# Side-chain replacements in a minibinder for a PilZ domain protein

The target is a PilZ domain-containing protein from uncultured Oscillibacter sp.

Target sequence: MQMKERRKHSRITVNERAWIYHFEESASPSNLEDCLIVDISESGACIQCATCHQEGQPIAFTCQEIMENGLRPVVGVVMWSRRHAEGCWRHGIQFLGLSTQMLRRIQDQVIRAAGKGPGPDGK

Starting binder sequence: MSKEKEKLIFIIEALITYREYILKLLDEREKNPDDYSEEQRKLFSRVRKEVNKYDDKTLKKLQEEPDTNKEKIKIYIKEMFELLKELKKQ

Backbone model:
Amino acid sequence: MQMKERRKHSRITVNERAWIYHFEESASPSNLEDCLIVDISESGACIQCATCHQEGQPIAFTCQEIMENGLRPVVGVVMWSRRHAEGCWRHGIQFLGLSTQMLRRIQDQVIRAAGKGPGPDGK
Amino acid sequence: MSKEKEKLIFIIEALITYREYILKLLDEREKNPDDYSEEQRKLFSRVRKEVNKYDDKTLKKLQEEPDTNKEKIKIYIKEMFELLKELKKQ
């Protein structure tokens, strides 16, 4: 019985540049760092960045396409963290506080951004 | 315009989203009050009161004067983080 349709939201590889903010006792704008949205689904994402964020840590992230479409940052909680490479950590994020419709809009914006491809700035 | 103002706008918008999540979580828990102890219900009431100290309008005003309000923003982030921790314990 290997031909069953998906039972959960599928993750789509996007590799989109973004920004992540982590909530901690010493909150400041400097807690915001560059990250990569490796993949995204309607309920979560894999986020890659230089800082290791612990399980249970509340975070928020956004990207250019989300901001340009007037959408608020996506909030979530770290479900797992895993070293990916030197100075590079991947995190499984479960989204919080958004309706199914809003999550689909955010997912669509991230996927649209990834479909545009890299800019011509690789000179 | 400035990178610092953009970061504060991002942080404030994230706080608004967390506030909405906490209120939704409290609403769900209060639908079934018999599932919780009296101590837990008192915690839910306290958390609702604390979350409502800073409504969306108040939070957006903080980003109008970012340097002046930076410490108030830090305090609210810390309070929100502690409230999330308390709710996670149940």

All structures and binding effects here are computed rather than measured, and may be mistaken.

## I11R and I16A

Q: What happens when two isoleucines in binder helix 1 are replaced?

A: The design is predicted to bind far worse than the start. Binder I11 lay against target Y21 and P29, while I16 grazed target R72. The variant cannot be placed reliably, but charged arginine may suit that largely nonpolar patch poorly.

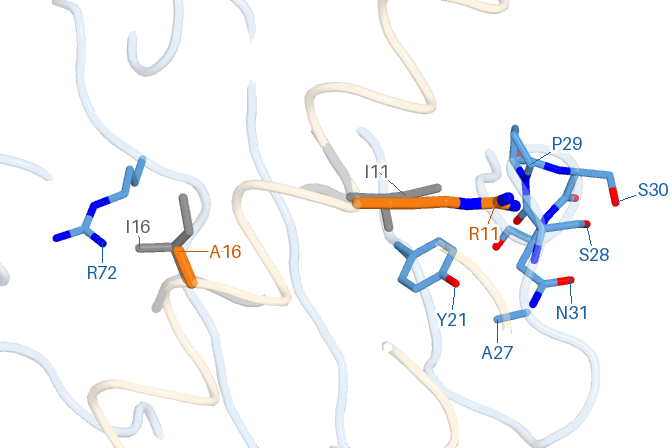
I11R and I16A overlaid on the earlier pose near target Y21, P29 and R72, with old side chains gray, new ones orange and target residues blue. Throughout, dashed lines are the polar contacts of just the one model drawn; the description keeps to bonds found in a majority of the models.

## E4Y and I16D

Q: How do tyrosine and aspartate fare in helix 1?

A: Predicted binding hardly changes, so the start remains the working design. Binder Y4 reaches target P29, and D16 forms a salt bridge with target R72. Binder E13 loses contact with that arginine, perhaps offsetting the gains.

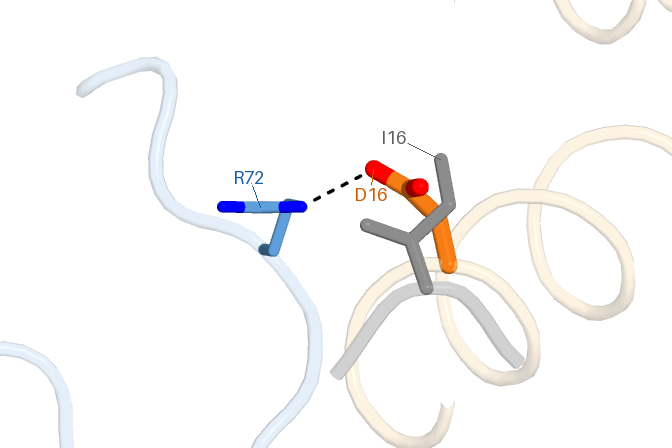
I16D beside target R72.

## A14K, E20A and F81L

Q: What follows from these replacements across helices 1 and 4?

A: The modelled interaction gets much weaker, with no dependable arrangement. Binder A14 sat close to target F23, A60, P73 and V75, probably a cramped, oily site for lysine. The design also gives up E20's salt bridge to target R72 and F81's ring against target F23 and P58.

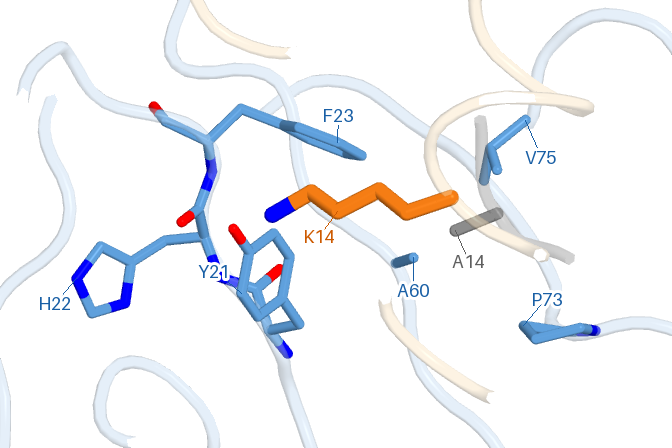
A14K overlaid on the earlier pose among target F23, A60, P73 and V75.

## E4F, Y18F and E20S

Q: What do two phenylalanines and a serine do in helix 1?

A: They are predicted to impair binding. Binder F4 gains contact with target P29, but F18 lacks the hydroxyl that bonded to the backbone of target I59 and G76. S20 loses the salt bridge to target R72, which now pairs with binder E13 and lies near the like charge of binder K60.

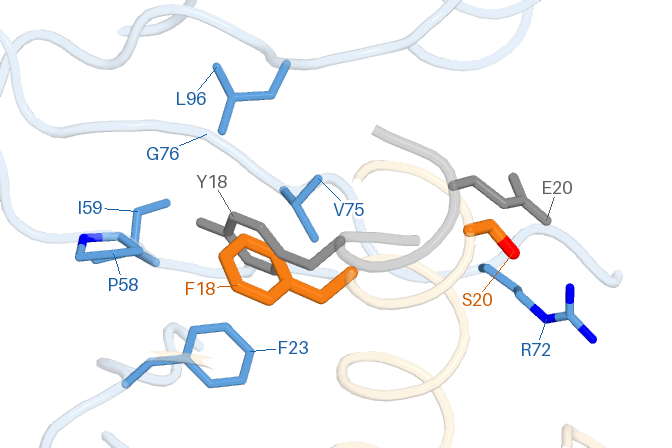
Y18F and E20S with target P58, I59, R72 and G76.

## I77D and K78R

Q: How does helix 4 take aspartate and arginine?

A: The design is about level by the score and is not kept. Binder D77 still meets target A27 and adds a hydrogen bond to target Y21, while R78, like the lysine, only brushes target E25.

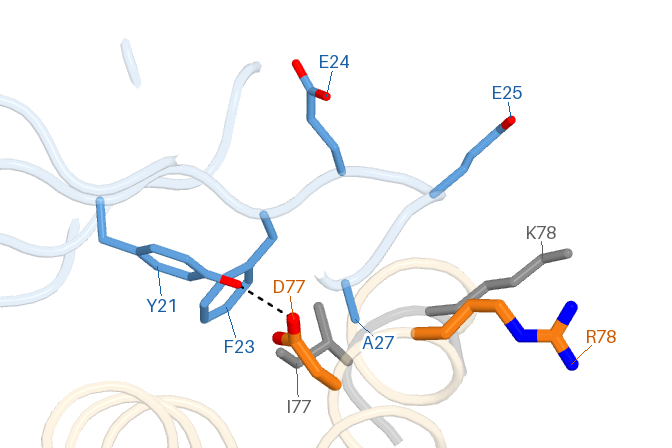
I77D and K78R near target Y21, E25 and A27.

## I11T, E13V and L84N

Q: What comes of two branched residues in helix 1 and asparagine in helix 4?

A: This design is predicted to bind far worse, and its placement is uncertain. Binder I11 had contacted target Y21 and P29, and E13 target R72 and P73; L84 had no steady partner. Threonine and valine both favor helices less, which might unsettle this stretch.

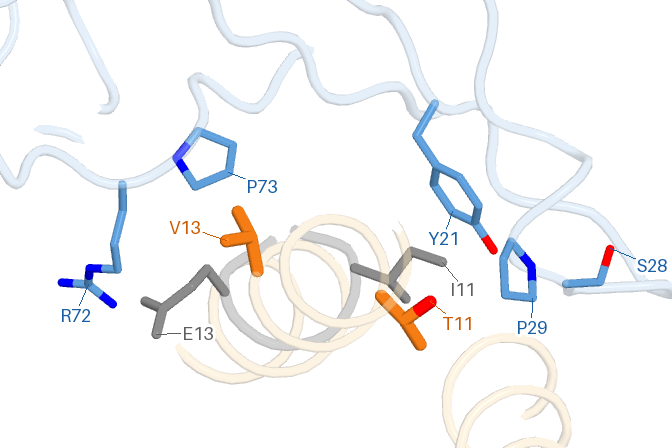
E13V and I11T overlaid on the earlier pose near target Y21, P29, R72 and P73.

## K7D, E13L and L84E

Q: What if charges are rearranged across helices 1 and 4?

A: The modelled interaction gets much stronger, and this becomes the working design. Binder L13 rests on target P73, plausibly a better match for its nonpolar ring than glutamate. D7 keeps target L32 but loses P29, and E84 skims target P58. Elsewhere, binder F10 gains target W19, and binder K24 hydrogen-bonds to target G97's backbone. No single replacement can be credited.

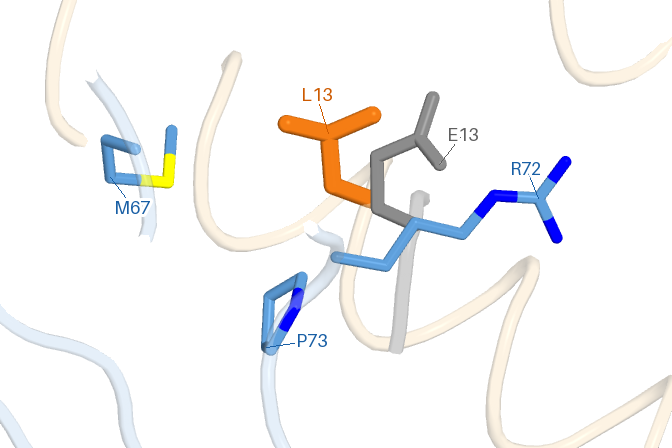
E13L with target M67, R72 and P73.

## A14P, F81E and E84Y

Q: How does proline in helix 1 combine with two helix 4 replacements?

A: The result is far inferior by the score, with no trustworthy binding geometry. Proline may distort the helix where A14 approached the target. Glutamate removes the F81 ring from target F23, E24, E25 and P58, and could repel the two acids.

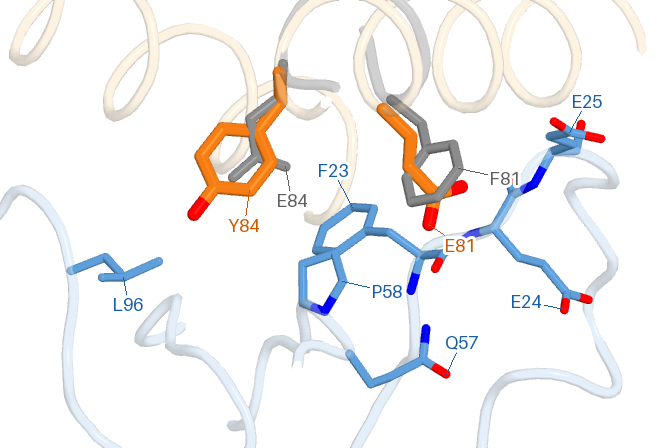
F81E and E84Y overlaid on the earlier pose near target F23, E24, E25 and P58.

## I11Q and E20D

Q: What do an amide and a shorter acid do in helix 1?

A: Together they are predicted to impair binding severely. Binder I11 had touched target Y21, and E20 paired with target R72. The new contacts are unresolved, though aspartate may be too short to preserve that pairing.

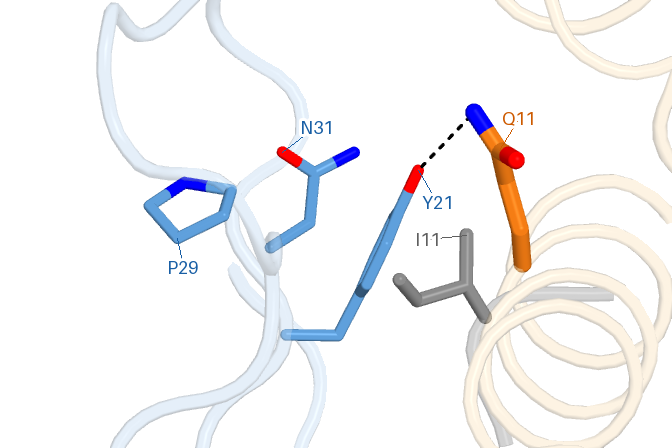
I11Q near target Y21, P29 and N31.

## K3E and K78R

Q: What happens when a lysine in each of helices 1 and 4 changes?

A: The design is predicted to bind much worse. Binder position 3 has no steady contact either way, while R78 meets target E25 more loosely than lysine did. Binder K24 and K74 lose target G97 and A27, respectively. K78R was tolerated alongside I77D, so it cannot simply take the blame.

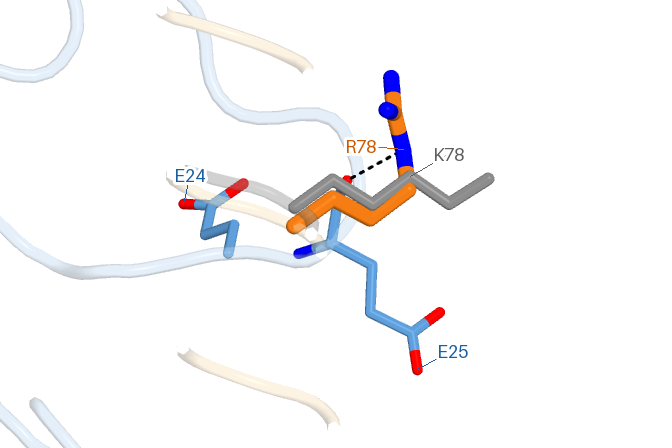
K78R beside target E24 and E25.

## E6K and D7K

Q: What if two neighboring acids in helix 1 become lysines?

A: The modelled interaction gets stronger, and both replacements are kept. Binder K6, replacing an unengaged glutamate, lightly touches target W19, Q64 and M67. The restored K7 retains target L32. Binder F10 adds target M67, and I11 adds target P29 and L32, suggesting a snugger local fit.

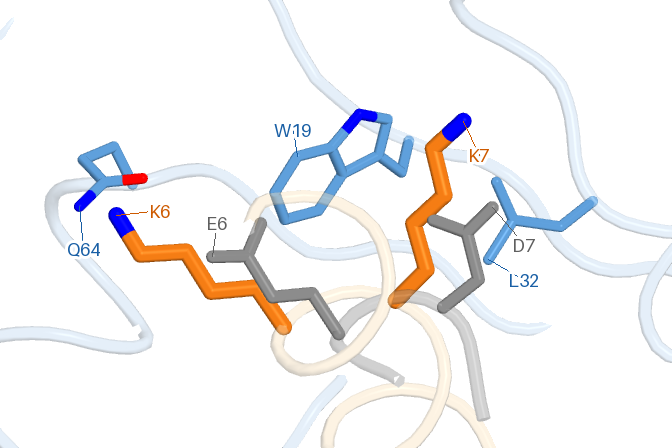
D7K and E6K with target W19, L32 and Q64.

## K6R, L13M and Y21W

Q: How do three chemically conservative replacements in helix 1 fare?

A: They leave the design far inferior by the score and without a credible docking position. Binder K6 had grazed target W19, L13 met target P73, and binder Y21 lay on target L96 and G97. Shape may matter as much as chemical class, but the cause is not isolated.

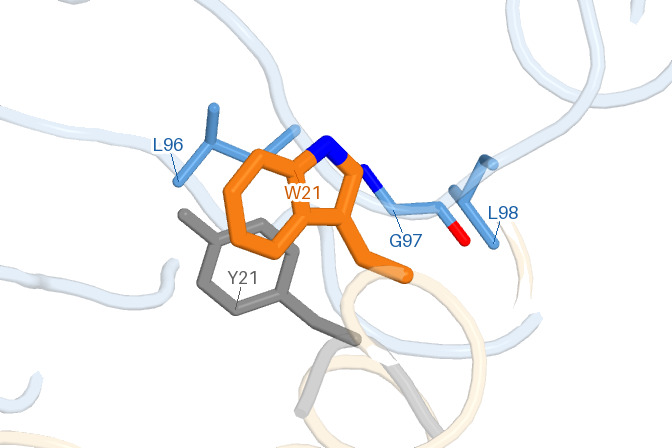
Binder Y21W near target L96, G97 and L98.

## K6W and F10E

Q: What follows when helix 1 gains one aromatic residue and loses another?

A: Predicted binding is far worse, and the complex is ill defined. Binder K6 made only light contacts, but F10 nestled among target W19, I20, Y21, L32, A60, F61, T62, M67 and P73. Burying a charge in that mostly hydrophobic pocket is probably costly.

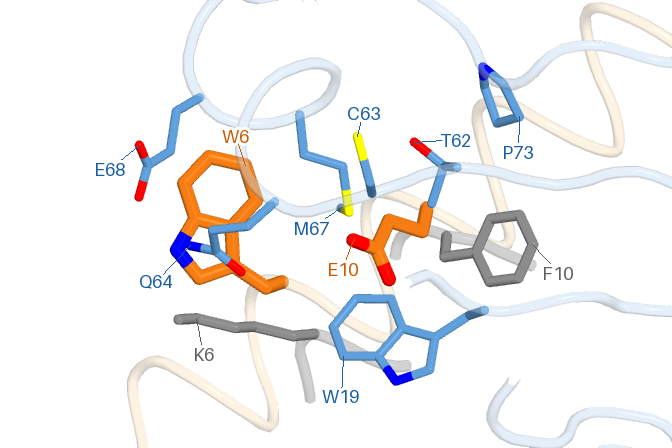
F10E and K6W overlaid on the earlier pose near target W19, T62, M67 and P73.

## E20P and K24N

Q: What do proline and asparagine do further along helix 1?

A: The modelled interaction gets much weaker, leaving no reliable structure to inspect. The replacements remove the acid paired with target R72 and the lysine lying on target G97. Proline may also kink the helix.

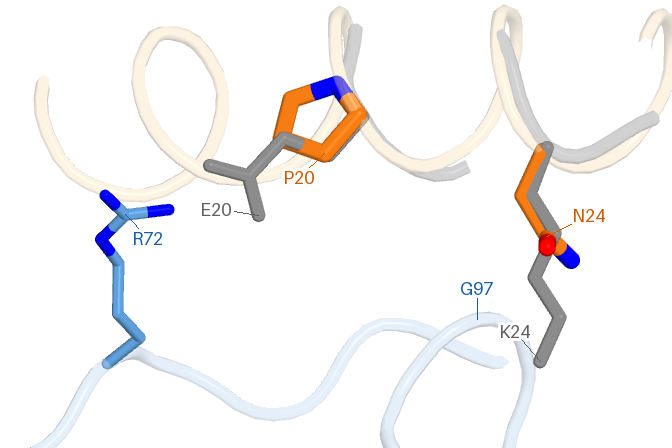
K24N and E20P overlaid on the earlier pose near target R72 and G97.

## I11Q and E82R

Q: How does glutamine in helix 1 combine with a charge reversal in helix 4?

A: The pair is predicted to improve binding and joins the working design. Binder Q11 keeps target Y21 and L32 but loses P29, while binder I77 shifts from target A27 to F23. R82 has no steady partner, yet removing E82 plausibly relieves repulsion from target E25. The earlier setback with I11Q may therefore reflect E20D or the different surrounding sequence.

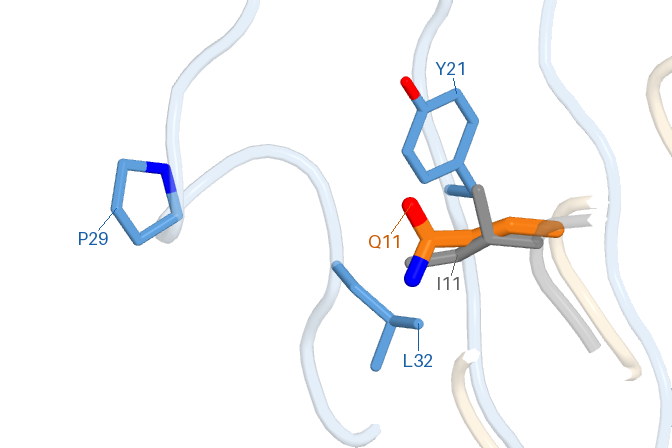
I11Q with target Y21, P29 and L32.

## E84H

Q: What does histidine alone do at this helix 4 position?

A: The design is superior by the score, and H84 is carried forward. It just reaches target P58, whereas glutamate had no steady contact, and binder I9 and F10 lose target M67. These contacts hardly explain the gain; shedding negative charge on the helix facing target E24 and E25 might help.

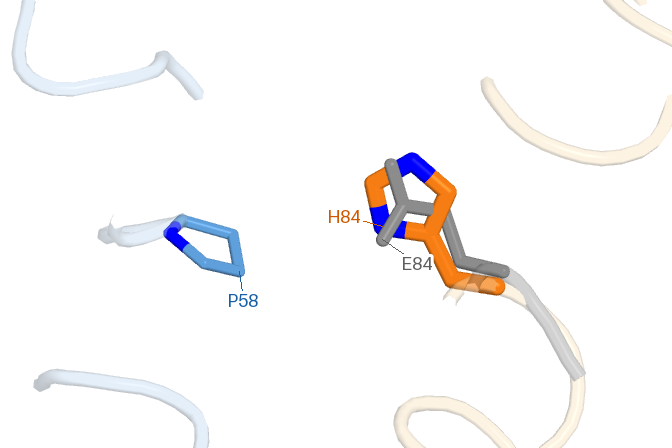
E84H beside target P58.

## F10M and I77A

Q: What if hydrophobic residues in helices 1 and 4 become smaller?

A: The design is predicted to bind far worse. Binder M10 stays in the phenylalanine's pocket but misses target I20, A60 and P73. A77 only skims target Y21 and F23, where isoleucine sat firmly. Binder K3, K6 and K7 all lose target W19, and closer contacts at binder A14 apparently cannot compensate.

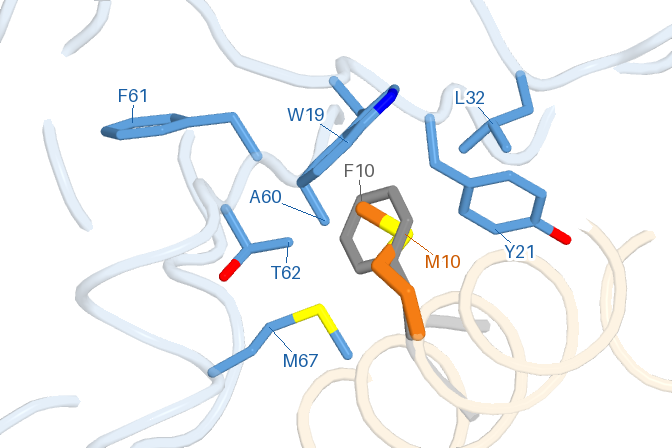
F10M among target W19, Y21, L32, A60 and F61.

## Y21R and K78E

Q: How do arginine in helix 1 and glutamate in helix 4 fare?

A: They are predicted to impair binding greatly. Binder R21 retains the tyrosine's contacts with target L96 and G97, adding L98 and a hydrogen bond to the L96 backbone. However, E78 loses target E25, possibly through repulsion. Binder K3 and K6 also leave target W19, and T17 loses its hydrogen bond to target R72.

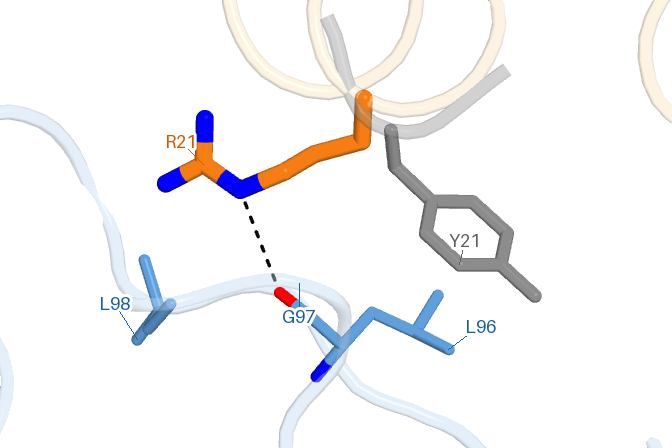
Binder Y21R with target L96, G97 and L98.

## K7A, Y18E and E20D

Q: What comes of shortening three side chains in helix 1?

A: The modelled interaction gets far weaker, with no convincing placement. Binder K7 had contacted target W19 and L32, and Y18 covered target F23, P58 and V75, a nonpolar surface probably unsuited to glutamate. E20D again shortens the partner of target R72.

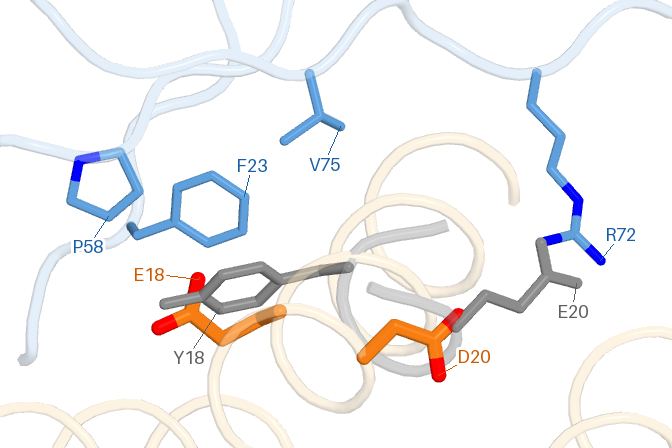
Y18E and E20D near target F23, P58, R72 and V75.

## The resulting design and what this target wants

The best design is the one made by adding E84H, and it is predicted to bind far better than the start. It carries E6K, I11Q, E13L, E82R and L84H relative to the starting sequence.

Final binder sequence: MSKEKKKLIFQILALITYREYILKLLDEREKNPDDYSEEQRKLFSRVRKEVNKYDDKTLKKLQEEPDTNKEKIKIYIKEMFRLHKELKKQ

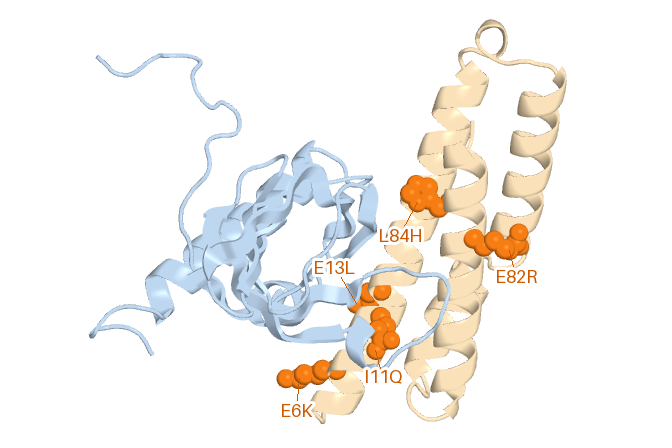
The final complex, with the target pale blue, the binder pale orange and side chains that differ from the start as orange spheres.

The predictions favor an aromatic core on binder helices 1 and 4. F10 fills the pocket around target W19, Y21 and A60, Y18 and F81 cover target F23 and P58, and binder Y21 meets target L96 and G97. Around them, the favored design has a small A14, nonpolar L13 and I77, and glutamine at position 11.

At the edges, the models favor glutamate at binder position 20 for target R72, lysines at 3, 6 and 7 along target W19, and K24 for target G97's backbone. On helix 4, they favor lysines at 78 and 85 near target E25, and nonacidic residues at 82 and 84.

They argue against prolines in helix 1, charges at binder positions 10, 14, 18 and 81, and shortening E20. Most of these preferences are inferred from combined replacements, since only E84H was tried alone.